A nanobody against a Myxococcia FHA domain-containing protein

The starting design was a nanobody of 112 residues, and it had no settled way of sitting on its target, an FHA domain-containing protein from Myxococcia. Every structure here was predicted, and every effect on binding was estimated from those predictions rather than measured. Residues are numbered sequentially along each chain, not by an antibody scheme.

The starting nanobody: EVQLVESGGGLVQAGGSLRLSCVASGISFISDDLAWYRQPPGNERDWVATIFDTSPWYADSVKGRFTVSRDNAKNTLYLQMNSLEPEDTATYYCWDYDKEIWGQGTLVTVSS

The target: MKSFLVSQLARTYPGAGGAAGPEAFVRAHPHAWVLWEPGAWRPPGKSTTTVVALPQVAADARAGEALALALEGRPDAPGRVRLGRAPECELVINDGTLSSVHLLFLREPGGAPGGGWTVRDGGSRNGSWLDGVRLAPGQPQALASGARLQAAQVSLTFYTPEGLLERLRGVAAPRP

Here is the predicted structure of the unmutated complex.
Amino acid sequence: MKSFLVSQLARTYPGAGGAAGPEAFVRAHPHAWVLWEPGAWRPPGKSTTTVVALPQVAADARAGEALALALEGRPDAPGRVRLGRAPECELVINDGTLSSVHLLFLREPGGAPGGGWTVRDGGSRNGSWLDGVRLAPGQPQALASGARLQAAQVSLTFYTPEGLLERLRGVAAPRP
Amino acid sequence: EVQLVESGGGLVQAGGSLRLSCVASGISFISDDLAWYRQPPGNERDWVATIFDTSPWYADSVKGRFTVSRDNAKNTLYLQMNSLEPEDTATYYCWDYDKEIWGQGTLVTVSS
């Protein structure tokens, strides 16, 4: 699983800077993304909330930055991603408010790596919401780029590769 | 190659029951997340039920009437369909989310 600070991606792929920048981003990252939004996320340490499966957080990471997570399954199950506290999940978020398997992301039949994903609540204790609407357990909901998910106290945003690139342009927008 | 083969479809009277099977050959789907979809005549495929790990989930239109289950020893996914209605008439397909493959389909016709 790949993870990046949004600020690191913005510095690596300056949005409107050059023709190679935007196309290079989508070529390097054709998969969909889940951003763990600012809030309860903390840099790795001895505290309660850590990103266990994502060892590549920059040493100067600060509280309040978004963390971009690649939405990619295992090689033998590329269209299935579980998110939760359990170490068996493809996206492990060590937050005490999450269930062991809180969200299930499935690439629907005919979907591409960057799109065609649905999300389901996995029978979570504390609930899940998509764009403010409660998810019924096990019911599939299609994900559009920019869709906002709330899993217990964890705030997430889904992006296509193109959608994340647009978000990066907002972060990297130069000031004279 | 991996194949999924559905069976158990047929003609049944309204109020009747059928059990569908989906058998994997050439590979195991024991740990996979599996689903049933159906395609009514002239319509798009609709989700019916999913089983992930041991937890079954159902579309609202079939909840309480249909039961999805698996028998890992037989490498088989089942759909028990009770209290069938004419609106349940469709070709039923199994889907493997992990391997991203369809079964070939089995036709269920519910007559009044």

Each variant was made from the best design so far, which we will call the parent, and was compared with it. The first swap, Tyr97Trp in the binder's CDR3, lowered predicted affinity. Tryptophan offered a larger ring system without the hydroxyl, but neither design could be placed reliably on the target, so no contact explained the difference.

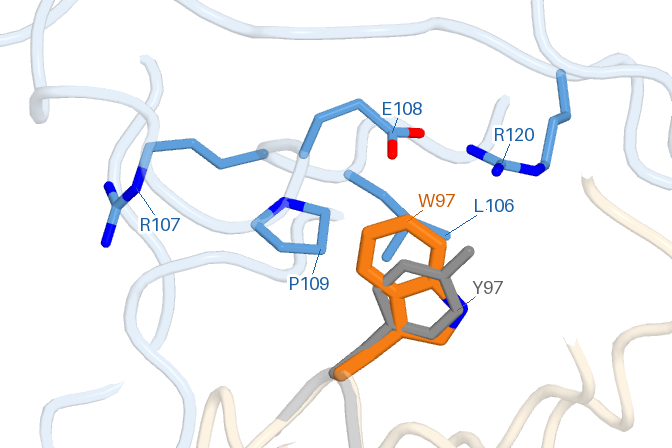
Tyr97Trp, with the old side chain in gray, the new one in orange, and target residues Leu106, Arg107, Glu108, Pro109 and Arg120 in blue. Dashes in these pictures mark polar contacts in a single prediction; the text follows the consensus of the predictions, so the two can differ.

Tyr97Met, at the same position, made the nanobody less likely to bind, by the model. A flexible, nonpolar chain took the place of the ring, and the pose remained uncertain. The starting design stayed as the parent.

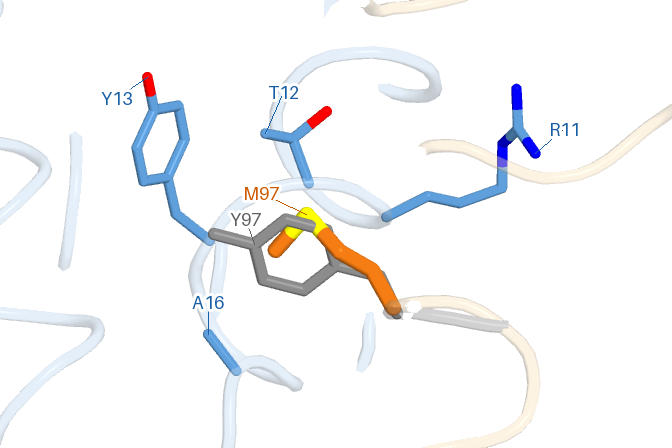
Tyr97Met, with the old binder laid onto the new pose and target residues Arg11, Thr12, Tyr13 and Ala16 drawn.

With Tyr58Trp, in CDR2, predicted affinity rose. The nanobody now took up a defined position, in which the backbone of Trp58 made a hydrogen bond to the target's Gln139. Tyrosine has the same backbone atoms, so that bond did not by itself explain why the larger ring helped. This variant became the parent.

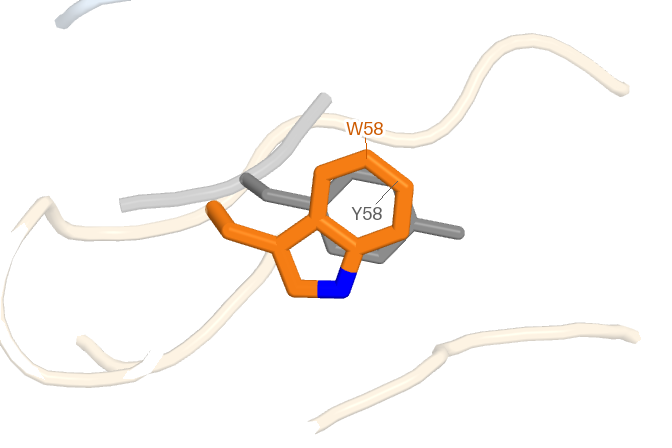
Tyr58Trp, with no target residue near enough to be drawn.

Asp98Glu, in CDR3, sent predicted affinity sharply down. In the parent, Asp98 rested against the target's Ala77 and formed a salt bridge with its Arg80. With glutamate, the model lost confidence in the whole arrangement. Since the charge was unchanged, the extra length and flexibility may have suited that pairing poorly.

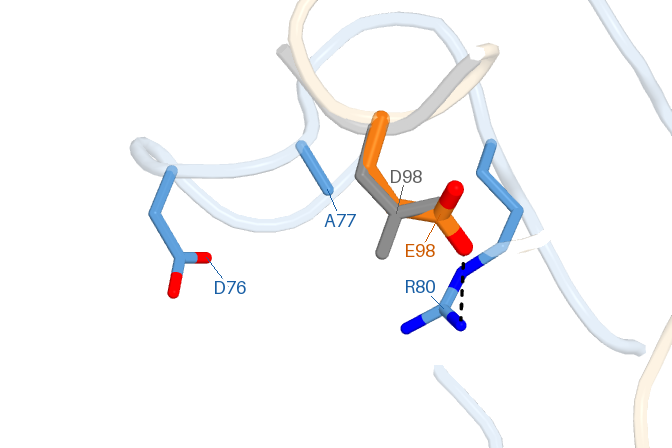
Asp98Glu, shown with target residues Asp76, Ala77 and Arg80.

The Phe52Glu variant, altered in CDR2, was far less likely to bind, by the model. The phenylalanine had lain against Leu104 on a strand of the target, and without it no dependable pose emerged. A carboxylate is costly to bury beside a leucine, which suggested that this spot called for a nonpolar surface.

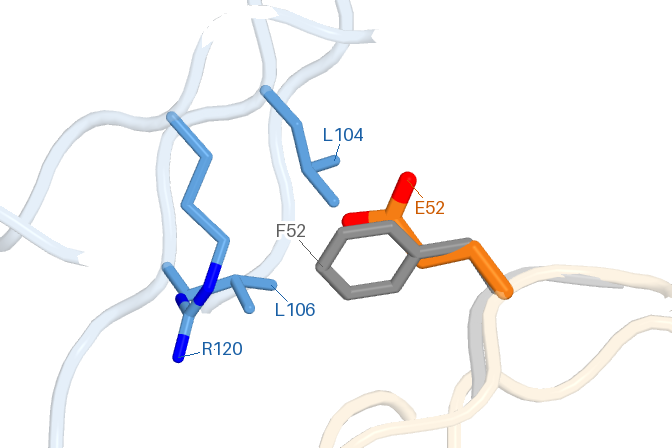
Phe52Glu, with the variant laid onto the earlier design's pose beside target residues Leu104, Leu106 and Arg120.

Back in CDR3, Tyr97Arg caused a large fall in predicted affinity. In this parent, Tyr97 had a visible role, packing against the target's Leu106, whereas the arginine variant could not be placed with any certainty. A long, charged side chain was probably a poor substitute for an aromatic face on that leucine.

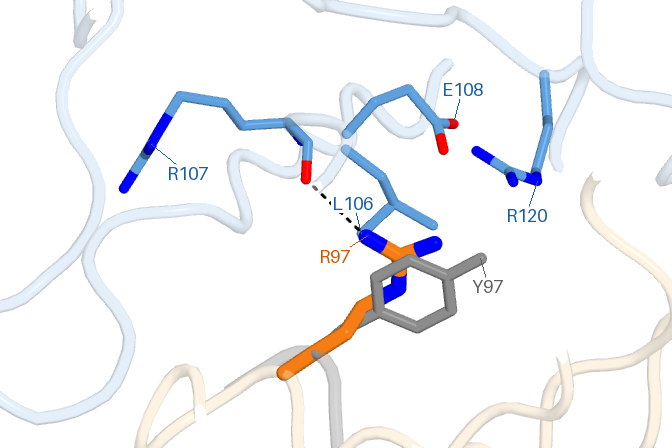
Tyr97Arg, shown with target residues Leu106, Arg107, Glu108 and Arg120.

The opposite charge, Tyr97Asp, also left the design much less likely to bind in the model. Aspartate is short and has little nonpolar surface to offer the target's Leu106, and the pose again became unreliable. With tryptophan and methionine having fared worse in the starting design, the preference seemed to be for tyrosine's particular shape and chemistry.

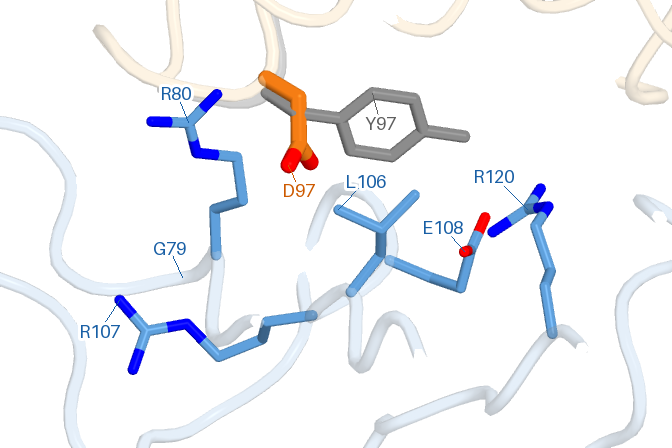
Tyr97Asp, with the variant laid onto the earlier design's pose among target residues including Leu106, Arg107, Glu108 and Arg120.

Predicted affinity fell with Lys99His, also in CDR3. The lysine had made no consistent contact with the target, yet the histidine variant had no clear binding position. The contacts did not account for this, though an effect on the loop's shape was possible.

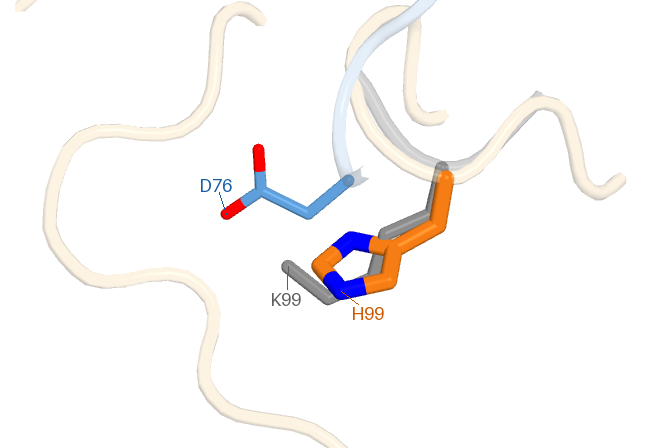
Lys99His, shown with target residue Asp76.

In CDR1, Ser31Met made binding less likely, by the model. The serine had only grazed the target's Arg80, and with methionine the placement became doubtful. So little direct contact was at stake that the cause was unclear, but a small polar residue may have been easier to accommodate at this edge.

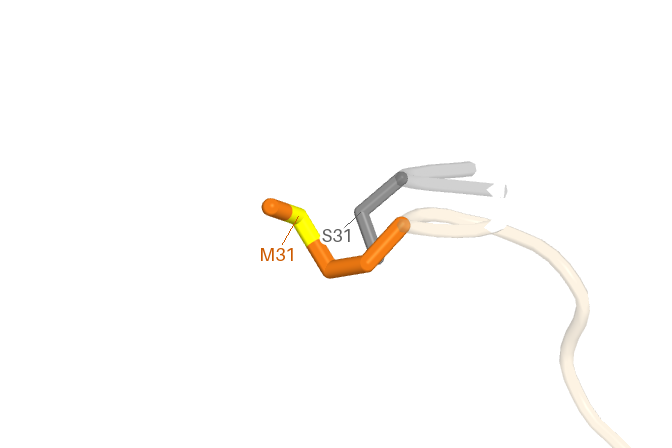
Ser31Met, with no target residue within drawing distance.

Glu100Asp, in CDR3, cut predicted affinity steeply. Glu100 had formed a salt bridge with the target's Arg107, and the aspartate variant had no trustworthy pose. Aspartate carries the same charge on a chain one carbon shorter, so reach appeared to matter.

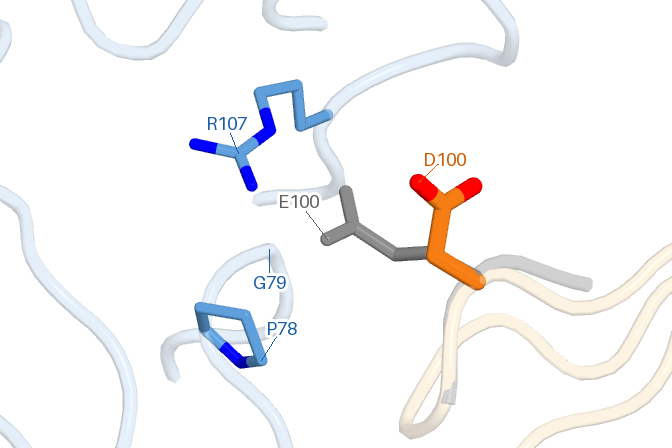
Glu100Asp, with the variant laid onto the earlier design's pose near target residues Pro78, Gly79 and Arg107.

With Glu100Pro, the model again judged the nanobody far less likely to bind. The partner for the target's Arg107 was gone, and so was the defined pose. Proline has no polar group to extend toward the target, and it also constrains the backbone; either could have contributed.

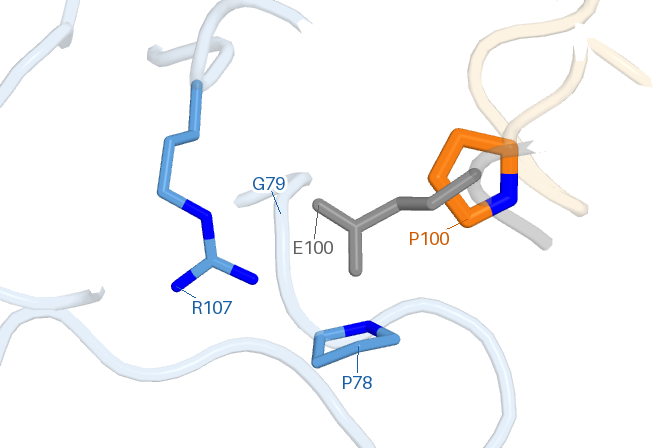
Glu100Pro, shown with target residues Pro78, Gly79 and Arg107.

Glu100Gln raised predicted affinity. In place of the salt bridge, glutamine nestled against the target's Gly79 and Arg107 and hydrogen-bonded to the backbone of that arginine. Elsewhere, the binder's Asp98 gained a backbone-to-backbone hydrogen bond with target Gly79, while its Asp33 stopped packing against target Arg80 and its Trp58 lost the bond to target Gln139.

Taken together, the swaps at position 100 suggested that length and hydrogen bonding counted for more than charge. Glutamine keeps the reach of glutamate, and its amide can donate a hydrogen bond. It was carried forward alongside Trp58.

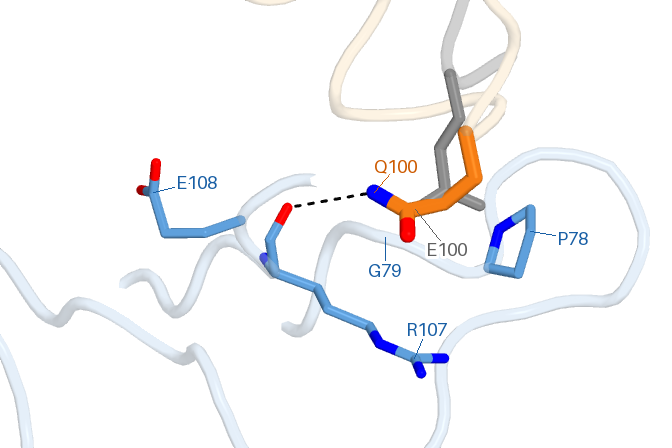
Glu100Gln, shown with target residues Pro78, Gly79, Arg107 and Glu108.

Asp33Tyr, in CDR1, left predicted affinity about where it was. The aspartate had touched the target's Leu106 and formed a salt bridge with its Arg120, while tyrosine leaned on the target's Arg80 and Leu104 instead. The new packing may have roughly paid for what was lost. The parent kept Asp33.

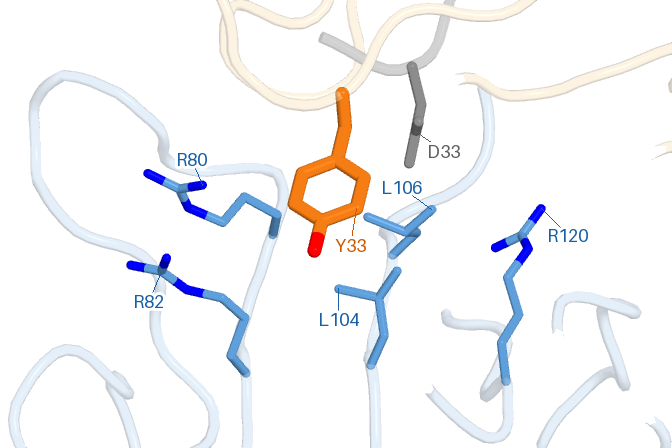
Asp33Tyr, shown with target residues Arg80, Arg82, Leu104, Leu106 and Arg120.

Thr50Lys, in CDR2, gave a variant that was more likely to bind, by the model. Threonine had no lasting contact with the target, but the longer, positively charged lysine reached Glu108 in a target loop and formed a salt bridge. The gain plausibly came from adding a charge pair where there was no contact to give up. Lys50 joined the parent.

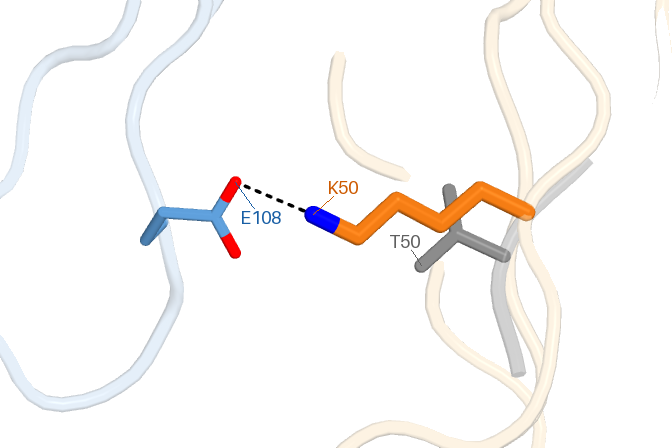
Thr50Lys, shown with target residue Glu108.

Predicted affinity rose with Asp98Tyr, in CDR3. The backbone hydrogen bond with the target's Gly79 survived, as did the packing against its Arg80. The salt bridge to that arginine was lost, but the tyrosine also reached the target's Leu106. A negative charge was evidently not required here, and a ring spanning arginine and leucine may have been worth more. Nor could size alone readily explain the earlier fall with glutamate, although that swap was made in a different parent. Tyr98 was kept.

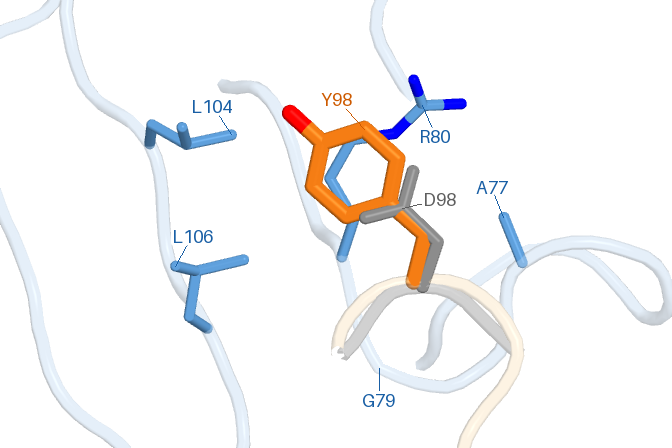
Asp98Tyr, shown with target residues Ala77, Gly79, Arg80, Leu104 and Leu106.

The best design overall therefore carried Thr50Lys, Tyr58Trp, Asp98Tyr and Glu100Gln. By the model, it was far more likely to bind than the starting nanobody, and its interface was predicted with confidence.

The final nanobody: EVQLVESGGGLVQAGGSLRLSCVASGISFISDDLAWYRQPPGNERDWVAKIFDTSPWWADSVKGRFTVSRDNAKNTLYLQMNSLEPEDTATYYCWDYYKQIWGQGTLVTVSS

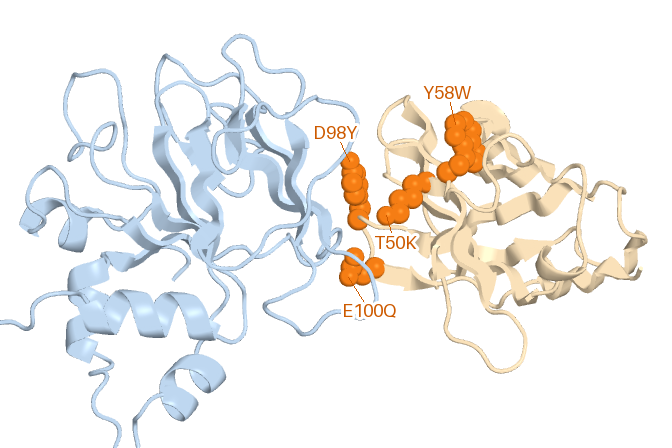
The whole final complex, with the target in pale blue, the binder in pale orange, and the side chains that differ from the start as orange spheres.

So what did this target want from a binder? The predictions favored aromatic side chains around the target's Leu106, supplied by the binder's Phe52, Tyr97 and Tyr98. Each had other target partners too: Phe52 met Arg120 and Pro140, Tyr97 met Glu108, and Tyr98 met Arg80. Nearby, the binder's Tyr37, Trp95 and Trp102 gathered on target Pro109, and its Trp57 lay against target Gln139, though none of these was varied. Tryptophan was also preferred to tyrosine at binder position 58, for reasons the final contacts did not reveal.

Around that packing, the predictions favored polar groups with suitable reach. The target's Glu108 took a salt bridge from Lys50 and hydrogen bonds from Tyr37 and Tyr97. The binder's Gln100 hydrogen-bonded to target Arg107, and the backbone of its Tyr98 paired with that of target Gly79. Binder position 33 was more forgiving, with aspartate bridging to target Arg120 and tyrosine doing about as well through packing.

The changes to avoid in the binder, by the model, were putting a charge in place of the rings at 52 and 97, trading Tyr97 for tryptophan or methionine, and using glutamate at 98 or aspartate or proline at 100. Methionine at 31 and histidine at 99 were disfavored too, even though the original residues made little or no contact. At 98 and 100, the predictions preferred neutral side chains that packed and hydrogen-bonded well to acids that matched the charge of the target's arginines.